# Shaping a minibinder for gluconate 2-dehydrogenase subunit 3

A tryptophan just ahead of a proline-rich loop was the landmark of this site on gluconate 2-dehydrogenase subunit 3 from Arhodomonas aquaeolei. The starting binder had 63 residues and three helices. All structures and effects on binding described here came from a structure prediction model, not from experiments.

Target: MGLSRRELLVGLAWVALPLPMARVRAASPDIRRTLGAYVDTLLPADDFTPGASDLGVHEEVLAGHLGQGMPEALLRKGCRWLDHQAGGDFSRLTDGQRHRVVAWMAQANGSRGPRVFYDYVRRRAVTLYYAHPESWAGSPLTHTPQPRGYIDELMALEHGDV

Starting binder: MIDDDFSERIRAKLRYLGSHTRYEILEELIDAFRRNGGHPEEDREKFVKAAEKLLKELKKEEQ

This is the structural model for those sequences.
Amino acid sequence: MGLSRRELLVGLAWVALPLPMARVRAASPDIRRTLGAYVDTLLPADDFTPGASDLGVHEEVLAGHLGQGMPEALLRKGCRWLDHQAGGDFSRLTDGQRHRVVAWMAQANGSRGPRVFYDYVRRRAVTLYYAHPESWAGSPLTHTPQPRGYIDELMALEHGDV
Amino acid sequence: MIDDDFSERIRAKLRYLGSHTRYEILEELIDAFRRNGGHPEEDREKFVKAAEKLLKELKKEEQ
Repeated sequence: MGLSRRELLVGLAWVALPLPMARVRAASPDIRRTLGAYVDTLLPADDFTPGASDLGVHEEVLAGHLGQGMPEALLRKGCRWLDHQAGGDFSRLTDGQRHRVVAWMAQANGSRGPRVFYDYVRRRAVTLYYAHPESWAGSPLTHTPQPRGYIDELMALEHGDV
Repeated sequence: MIDDDFSERIRAKLRYLGSHTRYEILEELIDAFRRNGGHPEEDREKFVKAAEKLLKELKKEEQ
């Protein structure tokens, strides 16, 4: 990653999409729901594997499970930006609409908020998703994937549950 | 072959993303497999090889 902690903490430019979307009926914006819909846009459910949010990948990103800390301001501002571009609630967009937003973010200027958010979340979501054995379901492996219980057991040892 | 099934499933999962996004996710997937100590090394190597092959195929298809 080429971004410093200072770059993540300084106010990034959160430029708007070129074409505003029609207002959607919003319940209440929720960082977990918005980030869940976002990671599902990157790593959707298919016939064999669950979507990233089904495995809690968005929660793992928020909790900082990769040990690099969570840049709370980046994630909060990014989810607010997503909801704002969606006319209130990113999670209520259609799949095609969400794909268009993410595609624009992926091509945005690298010093701007949408691109920084895309880079940060993509790196972590992909790593976390493919650490789950369910992401490998239906794959013909020569060995059984490492069980999730091994990760849970390590977390339990860290908290003294031996 | 395991790499053929893997390629088809990853293509399907990334189908609706633009080419640039697909490359970056696939590159991150390769890096993640190399770093992921939660899977046996033999399985990681097979997936890395399959993912690298898929990345080359996708780039050829755009030329």

Each mutant was built from the incumbent, the best binder so far, and compared with it.

## Mutant 1

I25→V left predicted binding about the same. The shorter side chain on helix 2 lost the target's L42 but still lay against R122, suggesting that the L42 contact was dispensable. The starting design remained the incumbent.

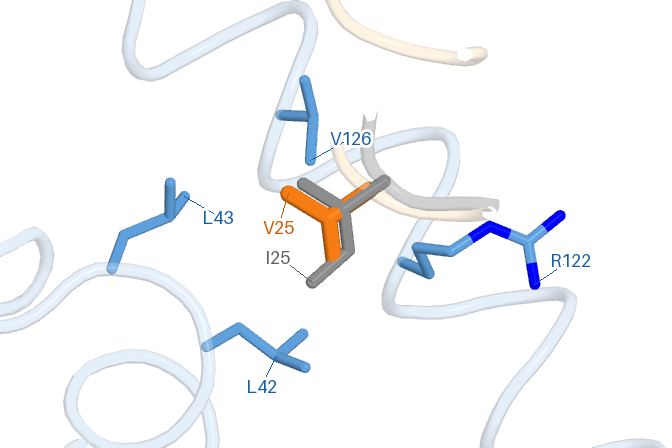
I25→V, with the old side chain gray, the new one orange, and target L42, L43, R122 and V126 blue. Dashes in these pictures mark polar contacts in a single prediction; some don't hold up in repeat predictions, and the text doesn't count them.

## Mutant 2

E28→D was predicted to strengthen binding greatly. This helix 2 acid still rested on the target's R123 and V126, but its salt bridge moved from R123 to R122. The binder shifted, and its K13 and T21 gained hydrogen bonds to the target's P50 backbone and Y118, respectively, while R9 and H20 lost some contacts. The shorter acid may have allowed a better overall fit. This mutant became the incumbent.

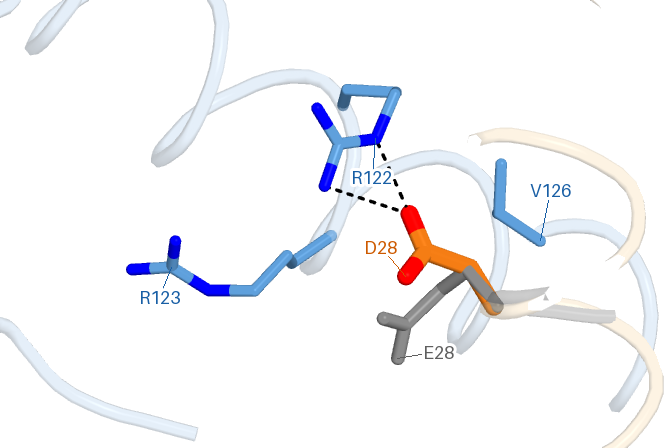
E28→D near target R122, R123 and V126, with the old binder overlaid on the new pose.

## Mutant 3

With G18→S, predicted affinity hardly moved. The loop glycine had no consistent partner, and serine only grazed the target's A103. Glycine stayed.

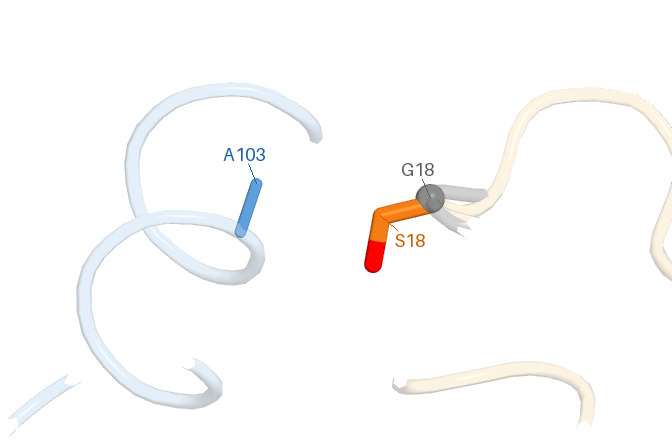
G18→S beside target A103.

## Mutant 4

The predicted effect of H20→L was neutral. Either side chain on helix 2 leaned on the target's A106, so histidine's polar ring seemed unnecessary. The edit was dropped.

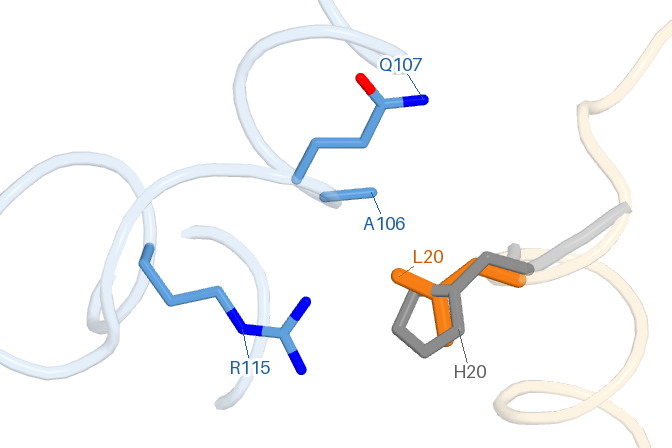
H20→L with target A106, Q107 and R115.

## Mutant 5

D5→E, R9→Q, H20→L and E24→N together made little difference to predicted binding. On helix 1, E5 reached the target's P140, and Q9 preserved arginine's contacts with F48 and the G138 backbone. On helix 2, L20 added target Q107, while N24 gave up salt bridges to R115 and R122 but hydrogen-bonded to Y118 and R122. Removing a negative charge near target D119 may have offset that loss. The incumbent stood.

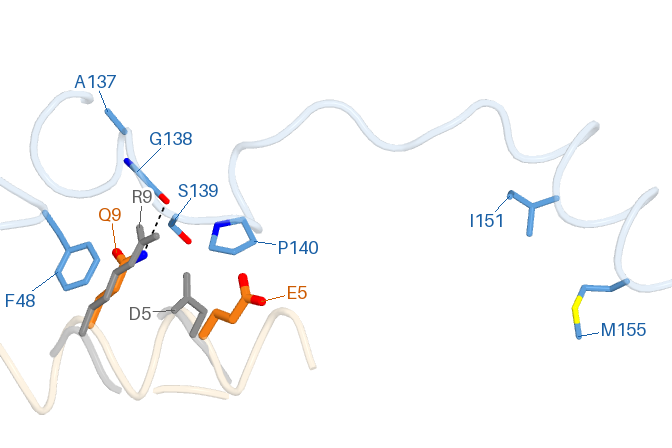
R9→Q and D5→E near target F48, G138 and P140.

## Mutant 6

Predicted affinity fell with Y16→F, L17→M, F33→L and F47→L. Binder position 33 lost the target's Y130 and W136, and position 16 loosened against H99. M17 kept target L42, and L47 kept W136 while adding L141. Lost aromatic packing was a plausible cause, though no edit was isolated. None was kept.

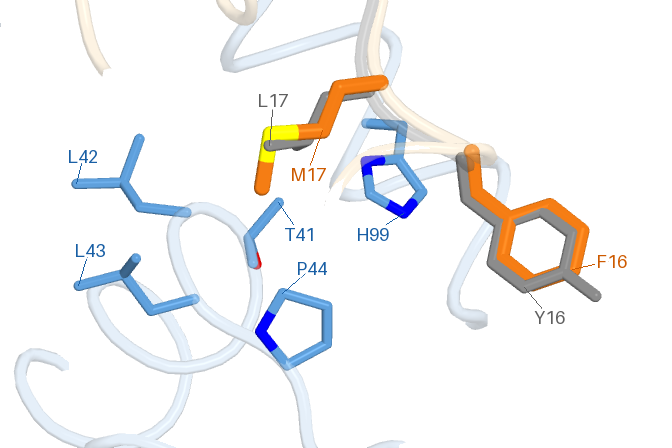
L17→M and Y16→F near target L42 and H99, with the old binder overlaid on the new pose.

## Mutant 7

F6→W produced no clear change in predicted binding. Phenylalanine on helix 1 had merely brushed the target's W136, and the larger ring merely brushed S139. Phenylalanine was retained.

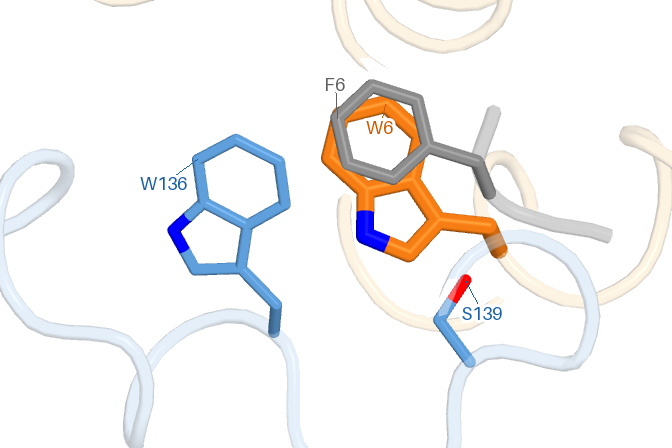
F6→W with target W136 and S139.

## Mutant 8

K13→Y was predicted to weaken binding sharply. This helix 1 lysine had nestled against the target's L43, P44 and Y129, formed a salt bridge with D46, and hydrogen-bonded to T49, Y129 and the P44 and P50 backbones. With tyrosine, the binder could not be placed reliably. A bulky, neutral ring probably could not replace a flexible chain presenting a positive charge to surrounding oxygens. Lysine stayed.

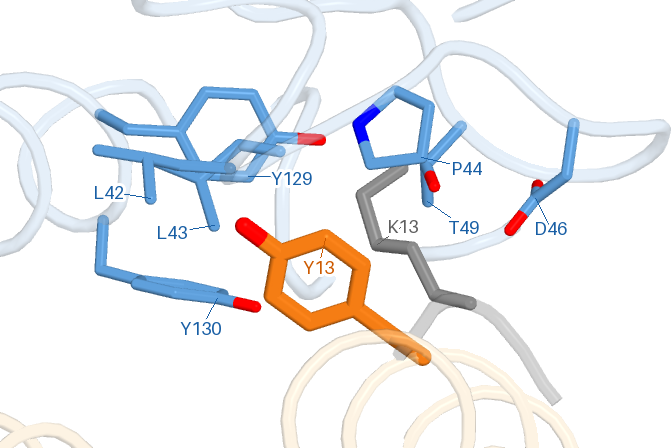
K13→Y overlaid on the earlier pose, among target P44, D46, T49 and Y129.

## Mutant 9

For E8→Q, L17→A, T21→N and E24→H, predicted binding was stronger. Q8 gained packing on the target's F48, A17 let go of L42, and N21 maintained the hydrogen bond to Y118. H24 traded salt bridges with target R115 and R122 for a hydrogen bond to the A106 backbone, lying against A106, Y118 and R122.

The binder also shifted, bringing its D5 onto target S139 and P140. Better packing and less repulsion from target D119 may have helped, but the credit belonged to the group. All four edits entered the incumbent.

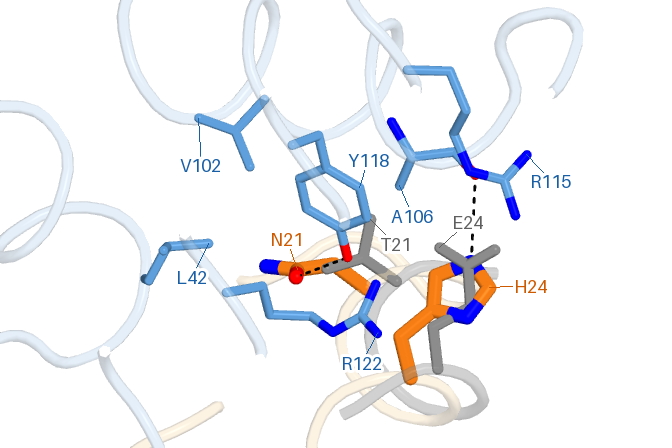
E24→H and T21→N with target A106, R115, Y118 and R122.

## Mutant 10

The predicted effect of R9→V, L29→D, F33→M and F47→W was strongly negative. No trustworthy arrangement emerged, leaving only the old contacts as clues. Valine could not reproduce arginine's side-chain hydrogen bonds to the target's A137 and G138 backbones, and aspartate put a charge where leucine had covered target V126 and Y130. Aromatic packing around target W136, L141 and P145 may also have suffered. The set was discarded.

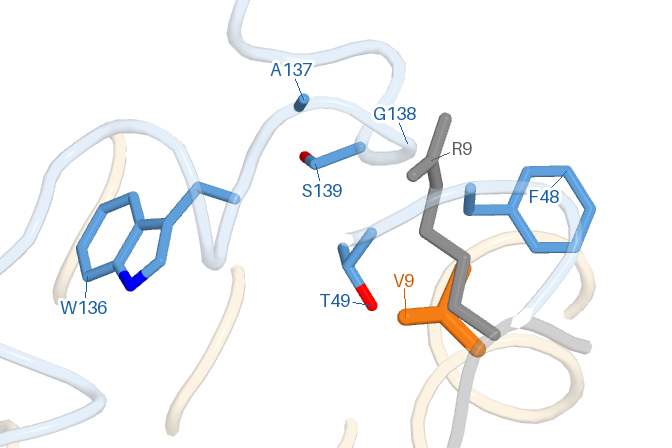
R9→V near target F48, A137, G138 and S139.

## Mutant 11

Predicted affinity fell steeply with K13→R, L14→F, D31→E and N36→A. R13 kept its charge but lost the salt bridge to the target's D46 and the hydrogen bond to P50. F14 gained target L43 and P44, whereas E31 lost Y150 and A36 lost P145 and P147. Arginine may have fitted the lysine's niche poorly, although the other losses could also have mattered. The incumbent held.

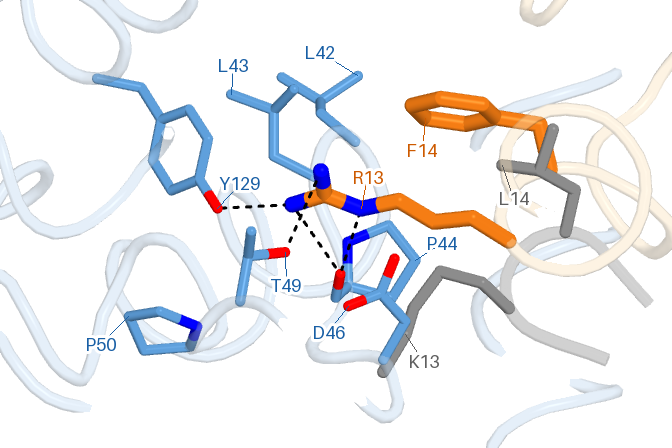
K13→R and L14→F among target L43, P44, D46, P50 and Y129.

## Mutant 12

R9→Q, H20→L, L29→V and F47→N made predicted binding much weaker. Q9 lost the hydrogen bonds to the target's A137 and G138, V29 no longer reached V126, and N47 left L141 and P145. L20 added target A106. Since the first two edits had been tolerated in mutant 5, reduced hydrophobic packing at 29 or 47 was the likelier cause, though the background differed. Nothing was carried forward.

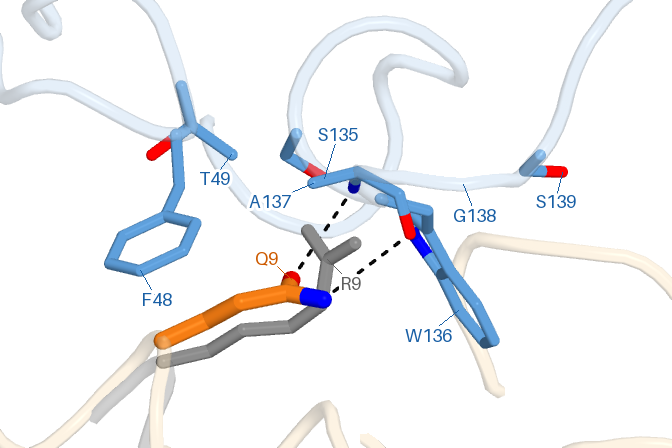
R9→Q with target F48, A137, G138 and S139.

## Mutant 13

After G38→Q, predicted affinity stayed level. Glutamine reached from a binder loop to the target's P147, where glycine had made no lasting contact, but this apparently added little. It was not adopted.

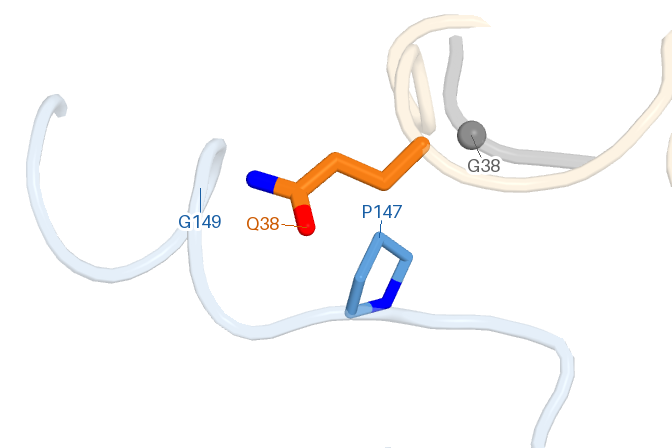
G38→Q beside target P147 and G149.

## Mutant 14

R9→N, K13→E, F33→I and R35→V were predicted to weaken binding severely. The complex could not be modelled with confidence. Reversing the charge that had paired with the target's D46 was an obvious suspect, but the other edits also removed side chains that had engaged target F48, W136 and Y150. All were rejected.

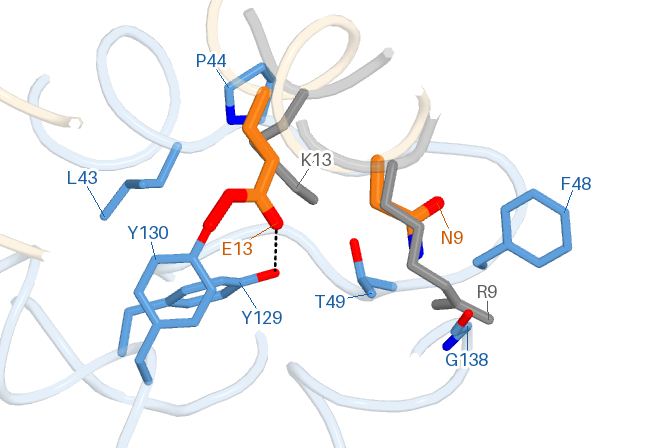
K13→E and R9→N near target P44, F48, T49, Y129 and G138.

## Mutant 15

D5→E had essentially no predicted effect. The longer acid stayed on the target's P140 but lost the hydrogen bond to S139, which therefore seemed to matter little. Aspartate remained.

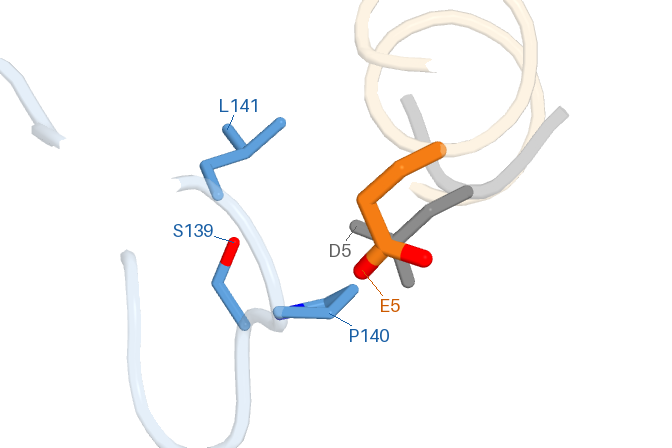
D5→E with target S139, P140 and L141.

## Mutant 16

Predicted binding held steady with Q8→R, Y16→F, G18→S and F47→R. R8 and F16 preserved packing on the target's F48 and H99, and S18 settled against A103. R47 lost target P145 but kept L141, perhaps through the nonpolar stretch of its side chain. The incumbent was unchanged.

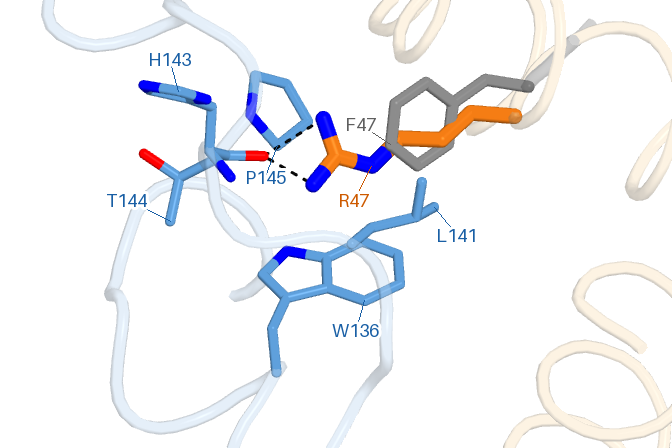
F47→R near target W136, L141 and P145.

## Mutant 17

I2→L, F6→Y, L14→V and Y16→A had a negative predicted effect. L2 and V14 lost faint contacts with the target's L141 and L42, Y6 kept W136, and A16 met P44 instead of H99 as the binder moved. Losing the ring at 16 may have hurt, but that edit was never tested alone. None was retained.

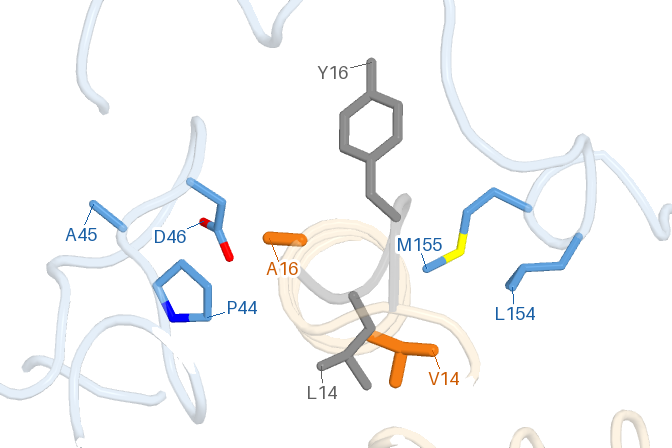
Y16→A and L14→V near target P44, A45 and D46, with the old binder overlaid on the new pose.

## Mutant 18

H20→L, repeated on the newer incumbent, again left predicted affinity about the same. Leucine kept the target's Q107 and added A106, while the binder's N21 and H24 rearranged their hydrogen bonds. Histidine stayed.

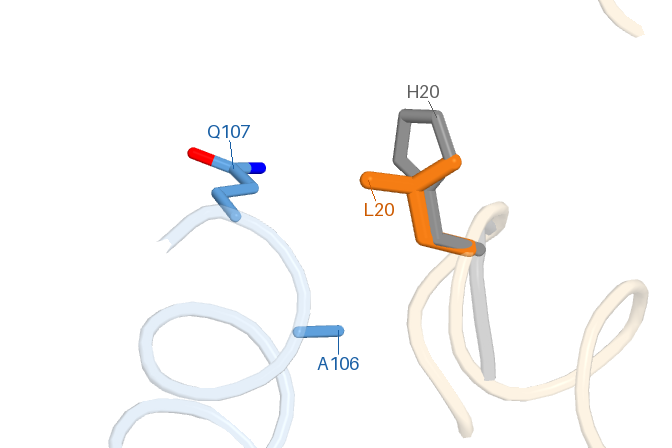
H20→L beside target A106 and Q107.

## What the predictions favored

The best design was mutant 9, carrying E8→Q, L17→A, T21→N, E24→H and the earlier E28→D. Its interface was modelled confidently, and its predicted binding was far stronger than the starting design's.

Final binder: MIDDDFSQRIRAKLRYAGSHNRYHILEDLIDAFRRNGGHPEEDREKFVKAAEKLLKELKKEEQ

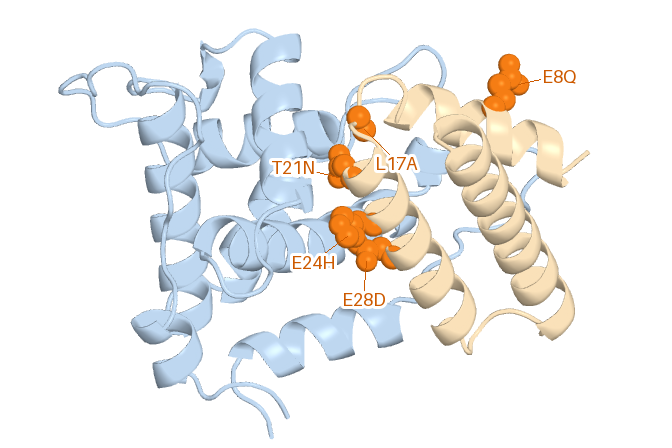
The final complex, with the target pale blue, the binder pale orange and side chains that differ from the start as orange spheres.

The clearest preferences were for lysine at binder position 13, among the oxygens around the target's D46, T49 and Y129, and a short acid at 28, paired with target R122. Single edits supported both.

Combined edits gave softer evidence. The predictions favored leucine at 29 against target V126 and Y130, aromatic rings at 33 and 16 against W136 and H99, and a side chain at 47 long enough to reach L141. Neutral polar residues at 8, 21 and 24 did well alongside alanine at 17. Binder R9 bonded to the target's loop backbone, although glutamine was tolerated there once.

Edits at 5, 6, 18, 20, 25 and 38 changed little on their own. The predictions argued most against replacing K13 and, less certainly, against shrinking or charging L29 or removing the ring of F33.